The target is a thioesterase from an Alphaproteobacteria bacterium.

Target sequence: MNEQLPMSWADFRGQAGQLYDGHAGILGELGVVIESLAEDGLRIRLPQNPACVGDPEWQVVHSGLLMIMLDTVCGLATIQKLANPAPIATLDLRVDYLRAVPASQDVLVTGQCYKLGRNVGFAKGIAYTHDAEDPAAIANGTFMLGTAGDTPPMAAALKAAGR

Starting binder sequence: SPLKDNIEDTEEALEVLRKIVHKLPPEKAKETKTLIKILEKQLKRLKKLKEDEDDGDGDEDEIQSAIGYAKFIMMMALAVLKSP

In silico complex, binder last:
Amino acid sequence: MNEQLPMSWADFRGQAGQLYDGHAGILGELGVVIESLAEDGLRIRLPQNPACVGDPEWQVVHSGLLMIMLDTVCGLATIQKLANPAPIATLDLRVDYLRAVPASQDVLVTGQCYKLGRNVGFAKGIAYTHDAEDPAAIANGTFMLGTAGDTPPMAAALKAAGR
Amino acid sequence: SPLKDNIEDTEEALEVLRKIVHKLPPEKAKETKTLIKILEKQLKRLKKLKEDEDDGDGDEDEIQSAIGYAKFIMMMALAVLKSP
């Protein structure tokens, strides 16, 4: 219902990079878009791209790129659950690579925070091509929650930025 | 209350976004319009949660999650406005 949000990763990263540290800069260069900011999970799309091949002989999406995408969506899904968004850091991310993904296909990656403790968030993610019930990779991650300071009212920040 | 404060912040944020969206480059305007629609839906949800809270039927975990989601979407709107 609220998943229709074709936003380029480059537009998104400017603010999210202050809350989340990682390798997410490359995602903008590869044309990743955010397709859904649904409350129960994020979804991003990596458009098919020969540049995503880690080795020309294999013609498959680099496993490191899948890991970066899974880490990114799981971390953002965790931030999404915080009543006061705060910086987070990945404590652990374990990825099970179930099958190779041809570089000729788009990759969808989703992440969901399924438990939020006092100091640690828990998220799961999947990467797939067409059917979320047939994932190419599955991830489980834990994220250190930063200092939960009071977030100032967002309306004032928006007003300032819109000048 | 945190829920009341979040509702007021969301209402004010929507007022700001609706005013400025017409001044944005086409790509940013499209993205911002989508975020406005999401925030409008979320505002209705926040108000329903406030009614439930006032009636003694509040779910604190759902309330905290709904507050966080509203802030997250407003942060995404800020990212669009600040991008190059």

All structures and effects on binding described here are computed predictions, at best informed guesses, and none has been measured.

Trial 1 applies p.Phe72Gln/p.Leu78Met to the binder's third helix, with the starting design as the baseline. Phe72 rests against target Leu37 and Gln80, and Leu78 sits among target Gln15, Met154, Ala157 and Leu158. The pair is predicted to destabilize the complex severely, leaving no reliable binding mode. Glutamine replaces a hydrophobic ring with a polar amide, and methionine is more flexible than leucine; either could loosen the packing.

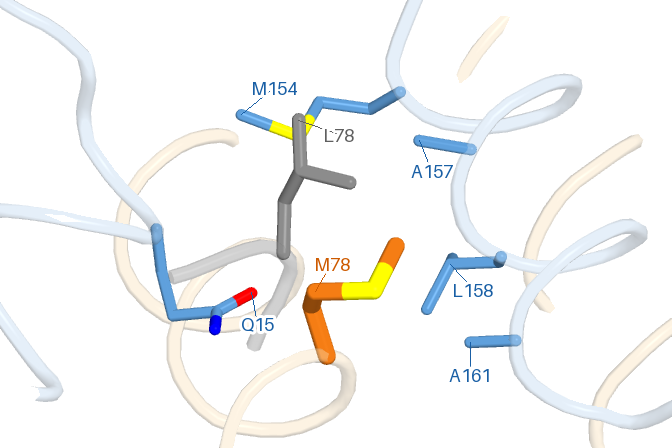
Change p.Leu78Met near target Gln15, Met154, Ala157 and Leu158, with the old side chain gray, the new one orange and target residues blue. Here and below, any dashes link polar atoms that lie close in one sampled model; the text counts only contacts that most of the models share.

Trial 2 makes p.Ile20Val/p.Ile38Leu/p.Gln64Glu, one change in each helix. Ile20 grazes target Gly162, Ile38 grazes target Asn2 and Leu5, and Gln64 lies against target Ala83. Together they are predicted to stabilize the complex, and all three enter the baseline. Val20 now settles on Gly162 and Leu38 on target Glu3, while Glu64 stays on Ala83. Elsewhere, binder Ser65 gains a hydrogen bond to target Lys81 and binder Met76 reaches target Ile34, though binder Ile73 leaves target Leu37. Small adjustments at the rim may seat the helices better, but no single change can take the credit.

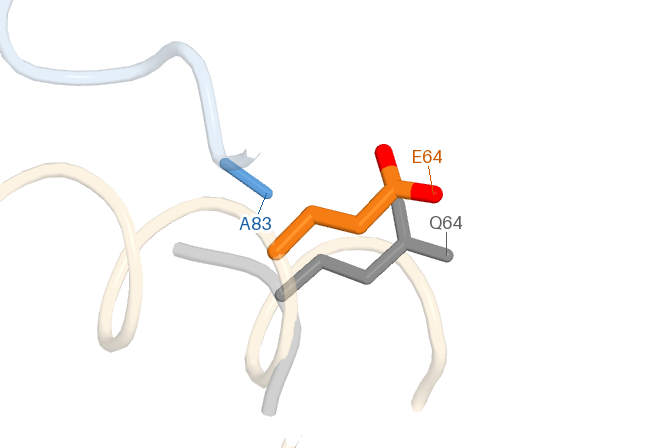
Change p.Gln64Glu beside target Ala83.

In trial 3, p.Leu78Tyr/p.Val80Ala alters the leucine that lies against target Met154 and Leu158 and the valine that covers target Met7. A large destabilization is predicted, with no dependable placement of the binder. Tyrosine may be too bulky for the leucine's site, while alanine probably falls short of Met7.

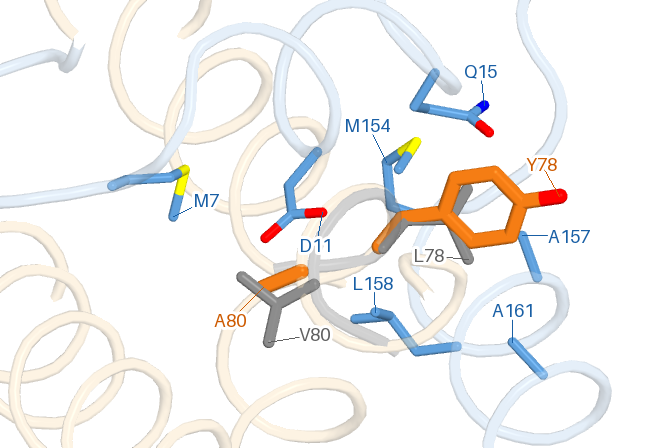
Changes p.Leu78Tyr/p.Val80Ala with target Met7, Gln15, Met154 and Leu158.

Trial 4 introduces p.Leu17Arg/p.Leu38Ile. Leu17, in the first helix, meets target Leu158, and Leu38 meets target Glu3. The complex is predicted to be strongly destabilized, and its arrangement becomes uncertain. Because the starting design already accommodates Ile38, suspicion falls mainly on Arg17, which brings a charge to a contact between two leucines.

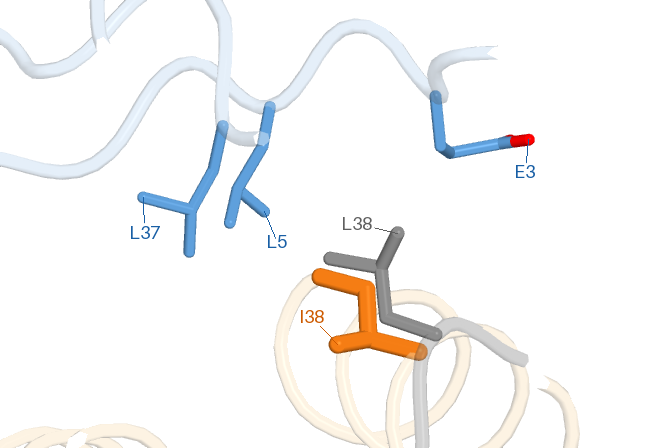
Change p.Leu38Ile near target Glu3, Leu5 and Leu37.

Trial 5 combines p.Leu38Ala/p.Met76Ile/p.Leu78Ala. Leu38 touches target Glu3, Met76 reaches into a hydrophobic patch of target Met7, Phe12, Ile34 and Leu37, and Leu78 lies against target Met154 and Leu158. These changes are predicted to destabilize the complex greatly, and no credible binding mode remains. All three side chains become shorter, which plausibly leaves gaps in several parts of the interface at once.

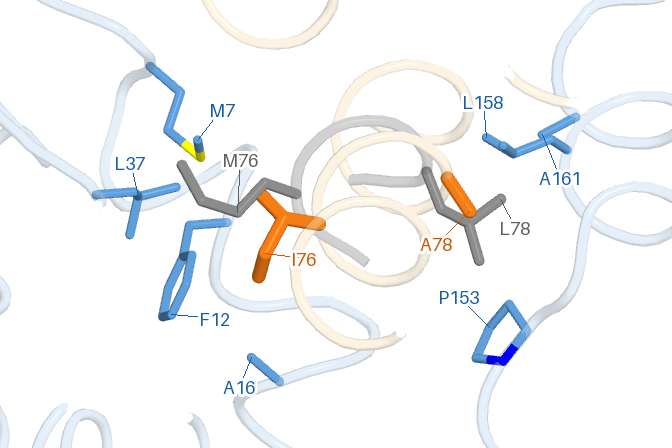
Changes p.Met76Ile/p.Leu78Ala with target Met7, Phe12, Leu37 and Leu158.

Trial 6 tests p.Asp9Lys/p.Met76Val. Asp9 lies against target Pro153 and Met154 and hydrogen-bonds to the backbone of Met154 and Ala155; Met76 occupies the patch around target Phe12. The prediction is a far less stable complex of uncertain geometry. Aspartate is well suited to accepting hydrogen bonds from the exposed backbone amides at the start of a helix, as here, and lysine cannot take that role. Valine, like isoleucine, probably lacks methionine's reach.

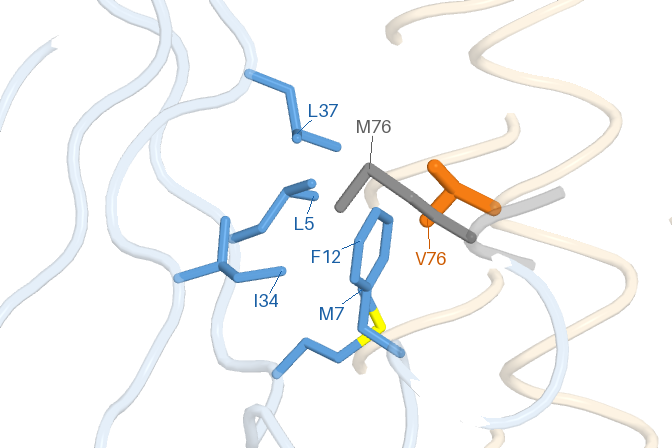
Change p.Met76Val facing target Met7, Phe12, Ile34 and Leu37.

Trial 7 makes p.Val80Ile/p.Lys82Met at the end of the third helix, where Val80 contacts target Met7 and Lys82 contacts target Ala161. This combination is predicted to destabilize the complex. Ile80 finds no consistent partner, and Met82 only brushes Ala161. Binder Met75 gains contact with target Pro85, but hydrogen bonds from binder Ser65 and Tyr69 to target Lys81 and Gln80, respectively, disappear, as does the packing of binder Arg45 on target Glu39. Such distant effects suggest that the helix shifts as a whole.

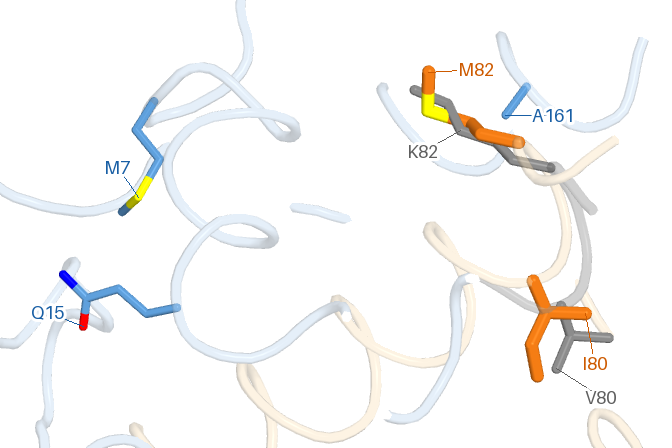
Changes p.Val80Ile/p.Lys82Met with target Met7, Gln15 and Ala161.

Trial 8 brings in p.Asp9His/p.Glu64Tyr/p.Gly68Met. Asp9 bonds to the backbone of target Met154 and Ala155, Glu64 rests on target Ala83, and Gly68 skims the target from Gln80 to Ala83. Marked destabilization is predicted, without a trustworthy binding position. Histidine lacks the carboxylate that suits those backbone amides. A glycine so near the target may also mark a spot with little room, which methionine and the nearby tyrosine could crowd.

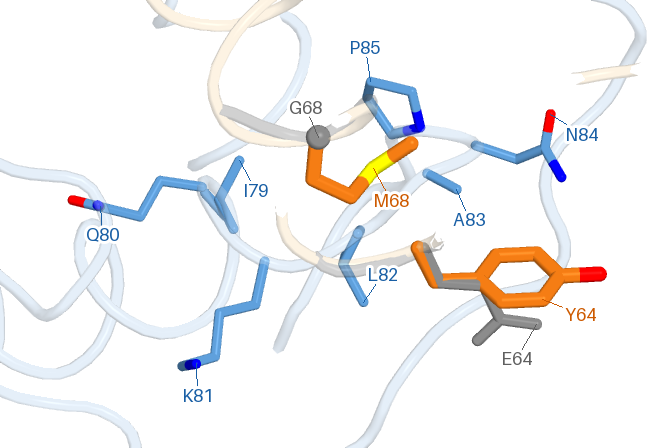
Changes p.Glu64Tyr/p.Gly68Met along the target segment from Ile79 to Pro85.

In trial 9, the changes are p.Ala13Pro/p.Glu64Phe/p.Leu81Glu, at residues that touch target Ala155, Ala83 and Ala161, respectively. They are predicted to destabilize the complex sharply, and the binder has no well-defined position. Each offers a possible cause: proline interrupts a helix's backbone hydrogen bonds, phenylalanine adds bulk beside the target's loop, and glutamate puts a charge into a nonpolar contact.

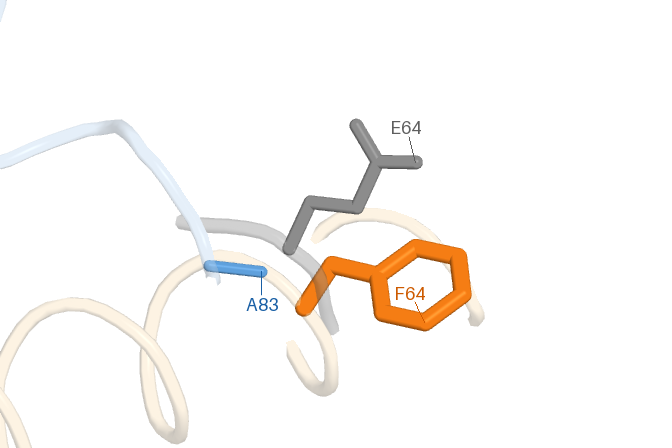
Change p.Glu64Phe beside target Ala83.

Trial 10 pairs p.Phe72Leu/p.Ala77Met. In the baseline, Phe72 nestles among target Phe12, Leu37 and Gln80, while Ala77 only just reaches target Leu158. Predicted stability falls steeply, and no convincing complex forms. Leucine is hydrophobic but lacks the broad face of an aromatic ring, so it may underfill the site. Methionine may, in turn, need more room than position 77 offers.

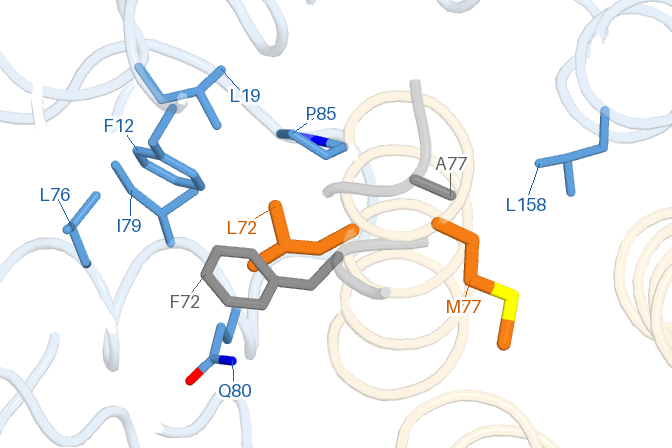
Changes p.Phe72Leu/p.Ala77Met with target Phe12, Leu76, Gln80 and Leu158.

Trial 11 examines p.Leu38Phe/p.Met75Ile. Leu38 lies against target Glu3, and Met75 spans target Leu19 and Met154. The variant is predicted to destabilize the complex heavily, leaving the binding mode unresolved. Isoleucine branches close to the backbone and may be unable to bridge the same gap as methionine, although the larger ring at position 38 could also be responsible.

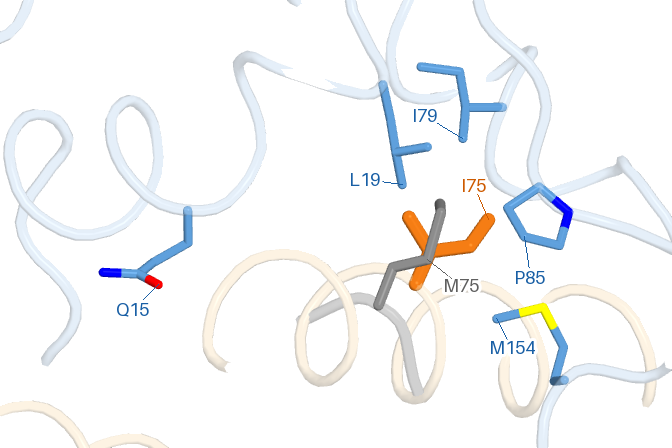
Change p.Met75Ile near target Gln15, Leu19, Pro85 and Met154.

Trial 12 applies p.Glu12Leu/p.Met74Ile/p.Ala79Gly. Glu12 makes glancing contact with target Ala155, Met74 lies across target Met154 and Leu158, and Ala79 meets target Gln15. A major loss of stability is predicted, with no reliable arrangement of the partners. Isoleucine may fit less well than a pliable methionine, and glycine both removes a packing methyl group and tends to weaken helices. The light contact at position 12 says little about leucine's role.

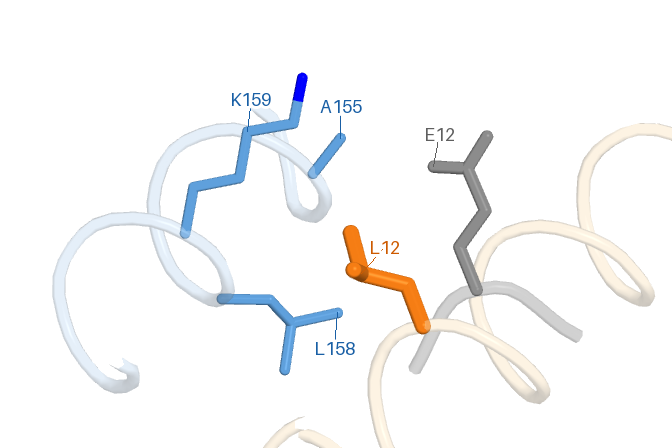
Change p.Glu12Leu near target Ala155, Leu158 and Lys159.

Trial 13 makes p.Ala66Leu/p.Leu78Phe. Ala66 hydrogen-bonds through its backbone to target Glu39, and Leu78 sits among target Gln15, Met154, Ala157 and Leu158. This pair is predicted to destabilize the complex profoundly, and the binder's placement is doubtful. Phenylalanine joins methionine, tyrosine and alanine in suggesting that the site selects for leucine's shape as well as its hydrophobicity. Still, a larger residue at position 66 might obstruct the approach of Glu39.

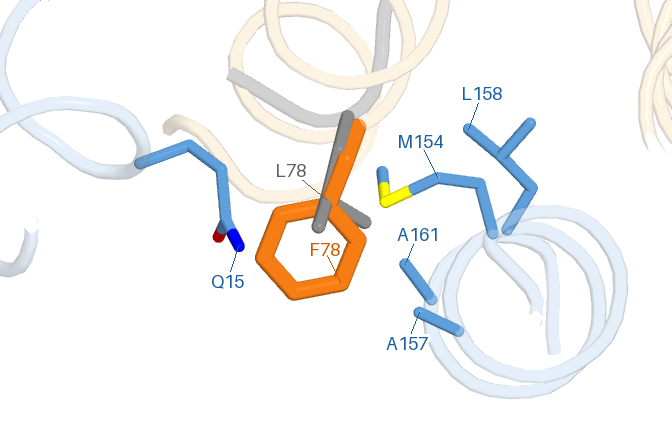
Change p.Leu78Phe among target Gln15, Met154, Ala157 and Leu158.

Trial 14 tests p.Glu62Ile/p.Phe72Met. Glu62 lies at the edge of contact with target Glu39, and Phe72 presses against target Phe12, Leu37 and Gln80. The complex is predicted to be much less stable, with no clear binding mode. Since Glu62 contributes so little contact, the missing ring is the likelier cause, in keeping with the glutamine and leucine variants at position 72.

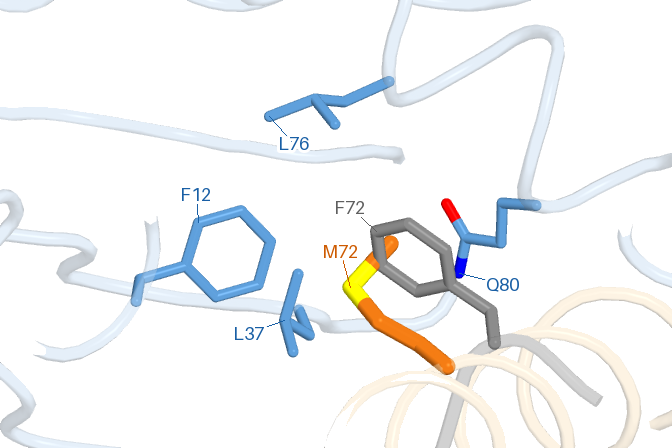
Change p.Phe72Met among target Phe12, Leu37, Leu76 and Gln80.

Trial 15 combines p.Val20Lys/p.Leu78Glu/p.Val80Ala. Val20 rests on target Gly162, Leu78 on the site around target Met154 and Leu158, and Val80 on target Met7. Severe destabilization is predicted, and the binder finds no convincing seat. Placing glutamate against mostly nonpolar side chains would cost it its surrounding water, and the other changes may compound this by giving up valine packing.

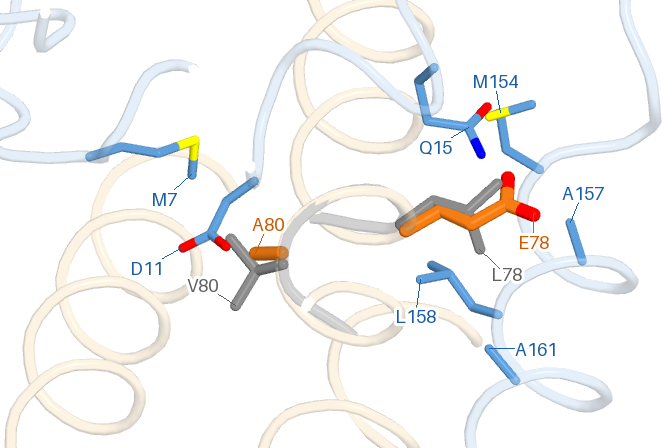
Changes p.Leu78Glu/p.Val80Ala with target Met7, Gln15, Met154 and Leu158.

Trial 16 introduces p.Arg45Phe/p.Ala77Ile. Arg45, in the second helix, forms a salt bridge with target Glu39, and Ala77 grazes target Leu158. The changes are predicted to destabilize the complex drastically, leaving its structure in doubt. Phenylalanine cannot balance the charge of Glu39, and isoleucine, like methionine earlier, may be too large for position 77.

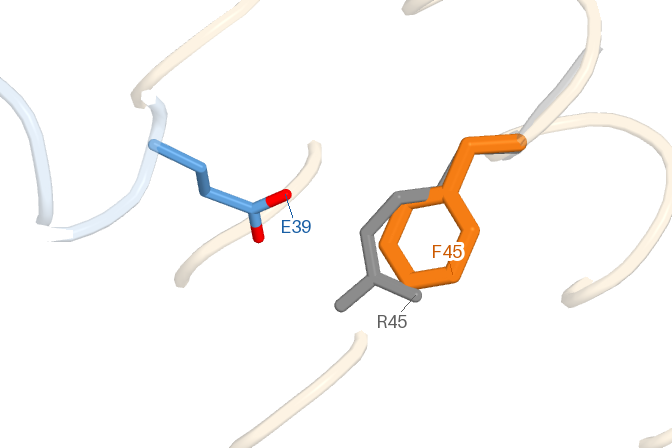
Change p.Arg45Phe beside target Glu39.

In trial 17, p.Glu62Lys/p.Glu64Ser replaces two glutamates near the start of the third helix. Glu62 brushes target Glu39, and Glu64 lies against target Ala83. The pair is predicted to stabilize the complex, and both changes join the baseline. Lys62 remains in only slight contact with Glu39, and Ser64 skims target Lys81, Leu82 and Ala83, so the contacts do not explain the gain. Less negative charge near Glu39, or a smaller side chain beside the target's loop, may help.

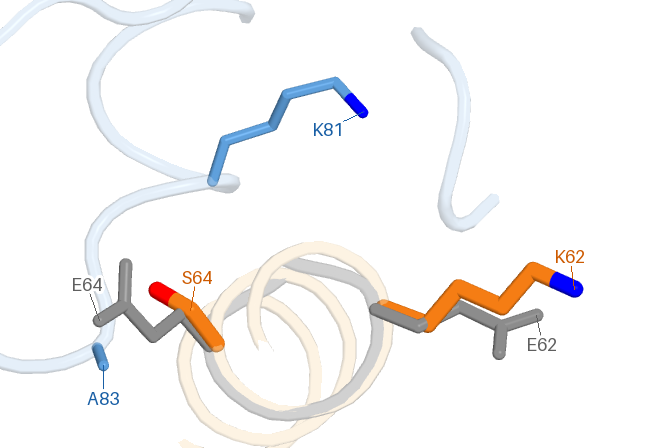
Changes p.Glu62Lys/p.Glu64Ser with target Lys81 and Ala83.

Trial 18 makes p.Leu35Trp/p.Ile67Val/p.Lys71Arg. Leu35 contacts target Leu5, Ile67 contacts target Ala83, and Lys71 hydrogen-bonds to the Ala83 backbone while resting on target Pro85. The set is predicted to destabilize the complex greatly. Trp35 reaches target Met7, Phe12 and Leu37 and hydrogen-bonds to target Gln15, while Val67 has no lasting contact. Arg71 touches target Pro85 and Thr151 but lacks the backbone bond. Meanwhile, binder Phe72 loses Leu37, and binder Met76 trades Leu5 and Met7 for Gln15. Tryptophan may be displacing these central residues, a reminder that new contacts can come at the expense of more useful ones.

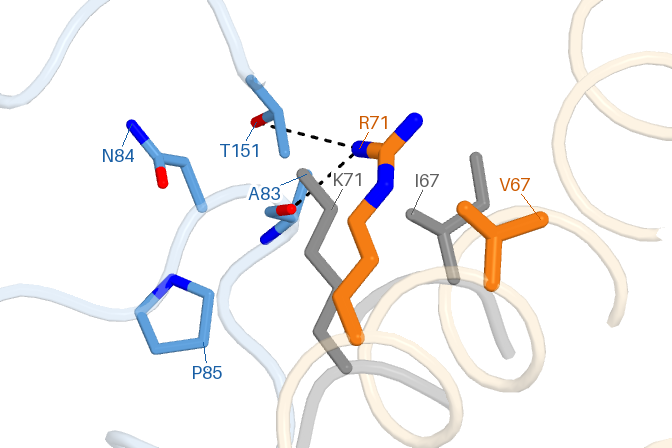
Changes p.Ile67Val/p.Lys71Arg with target Ala83, Asn84, Pro85 and Thr151.

The best design overall is the baseline from trial 17, which differs from the start by p.Ile20Val/p.Ile38Leu/p.Glu62Lys/p.Gln64Ser. Its interface is modelled with confidence, and its complex is predicted to be far more stable than the starting one.

Final binder sequence: SPLKDNIEDTEEALEVLRKVVHKLPPEKAKETKTLIKLLEKQLKRLKKLKEDEDDGDGDEDKISSAIGYAKFIMMMALAVLKSP

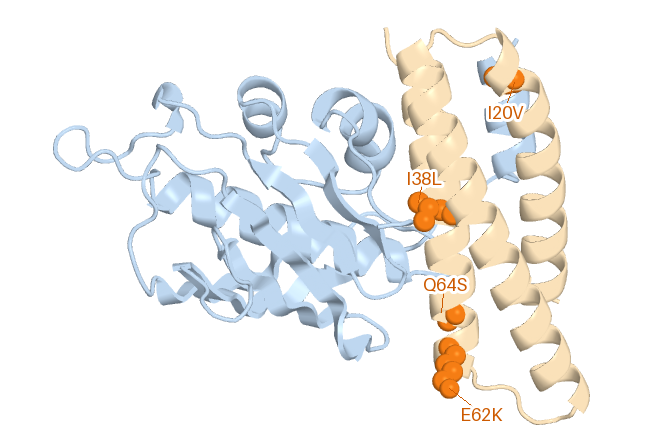
The whole final complex, with the target pale blue, the binder pale orange and side chains that differ from the start as orange spheres.

For this target, the predictions favor a closely fitted hydrophobic face on the binder's third helix, although each position's preference is inferred from changes made in combination. That face needs an aromatic ring at 72 and a long, flexible methionine at 76, against target Phe12 and Leu37. Methionines at 74 and 75 and leucine at 78 cover the region around target Met154, supported by binder Leu17 on target Leu158 and binder Val80 on target Met7.

Around this core, the favored polar anchors are binder Asp9 at the backbone of target Met154 and Ala155, binder Arg45 at target Glu39, and binder Lys71 at the backbone of target Ala83. The predicted gains come from the rim, with valine at 20, leucine at 38, lysine at 62 and serine at 64. The predictions argue against charges in nonpolar contacts, proline within a helix, isoleucine or valine in place of the core methionines, any of the tested replacements for Phe72 or Leu78, and added bulk at binder positions 35, 64, 66, 68 and 77.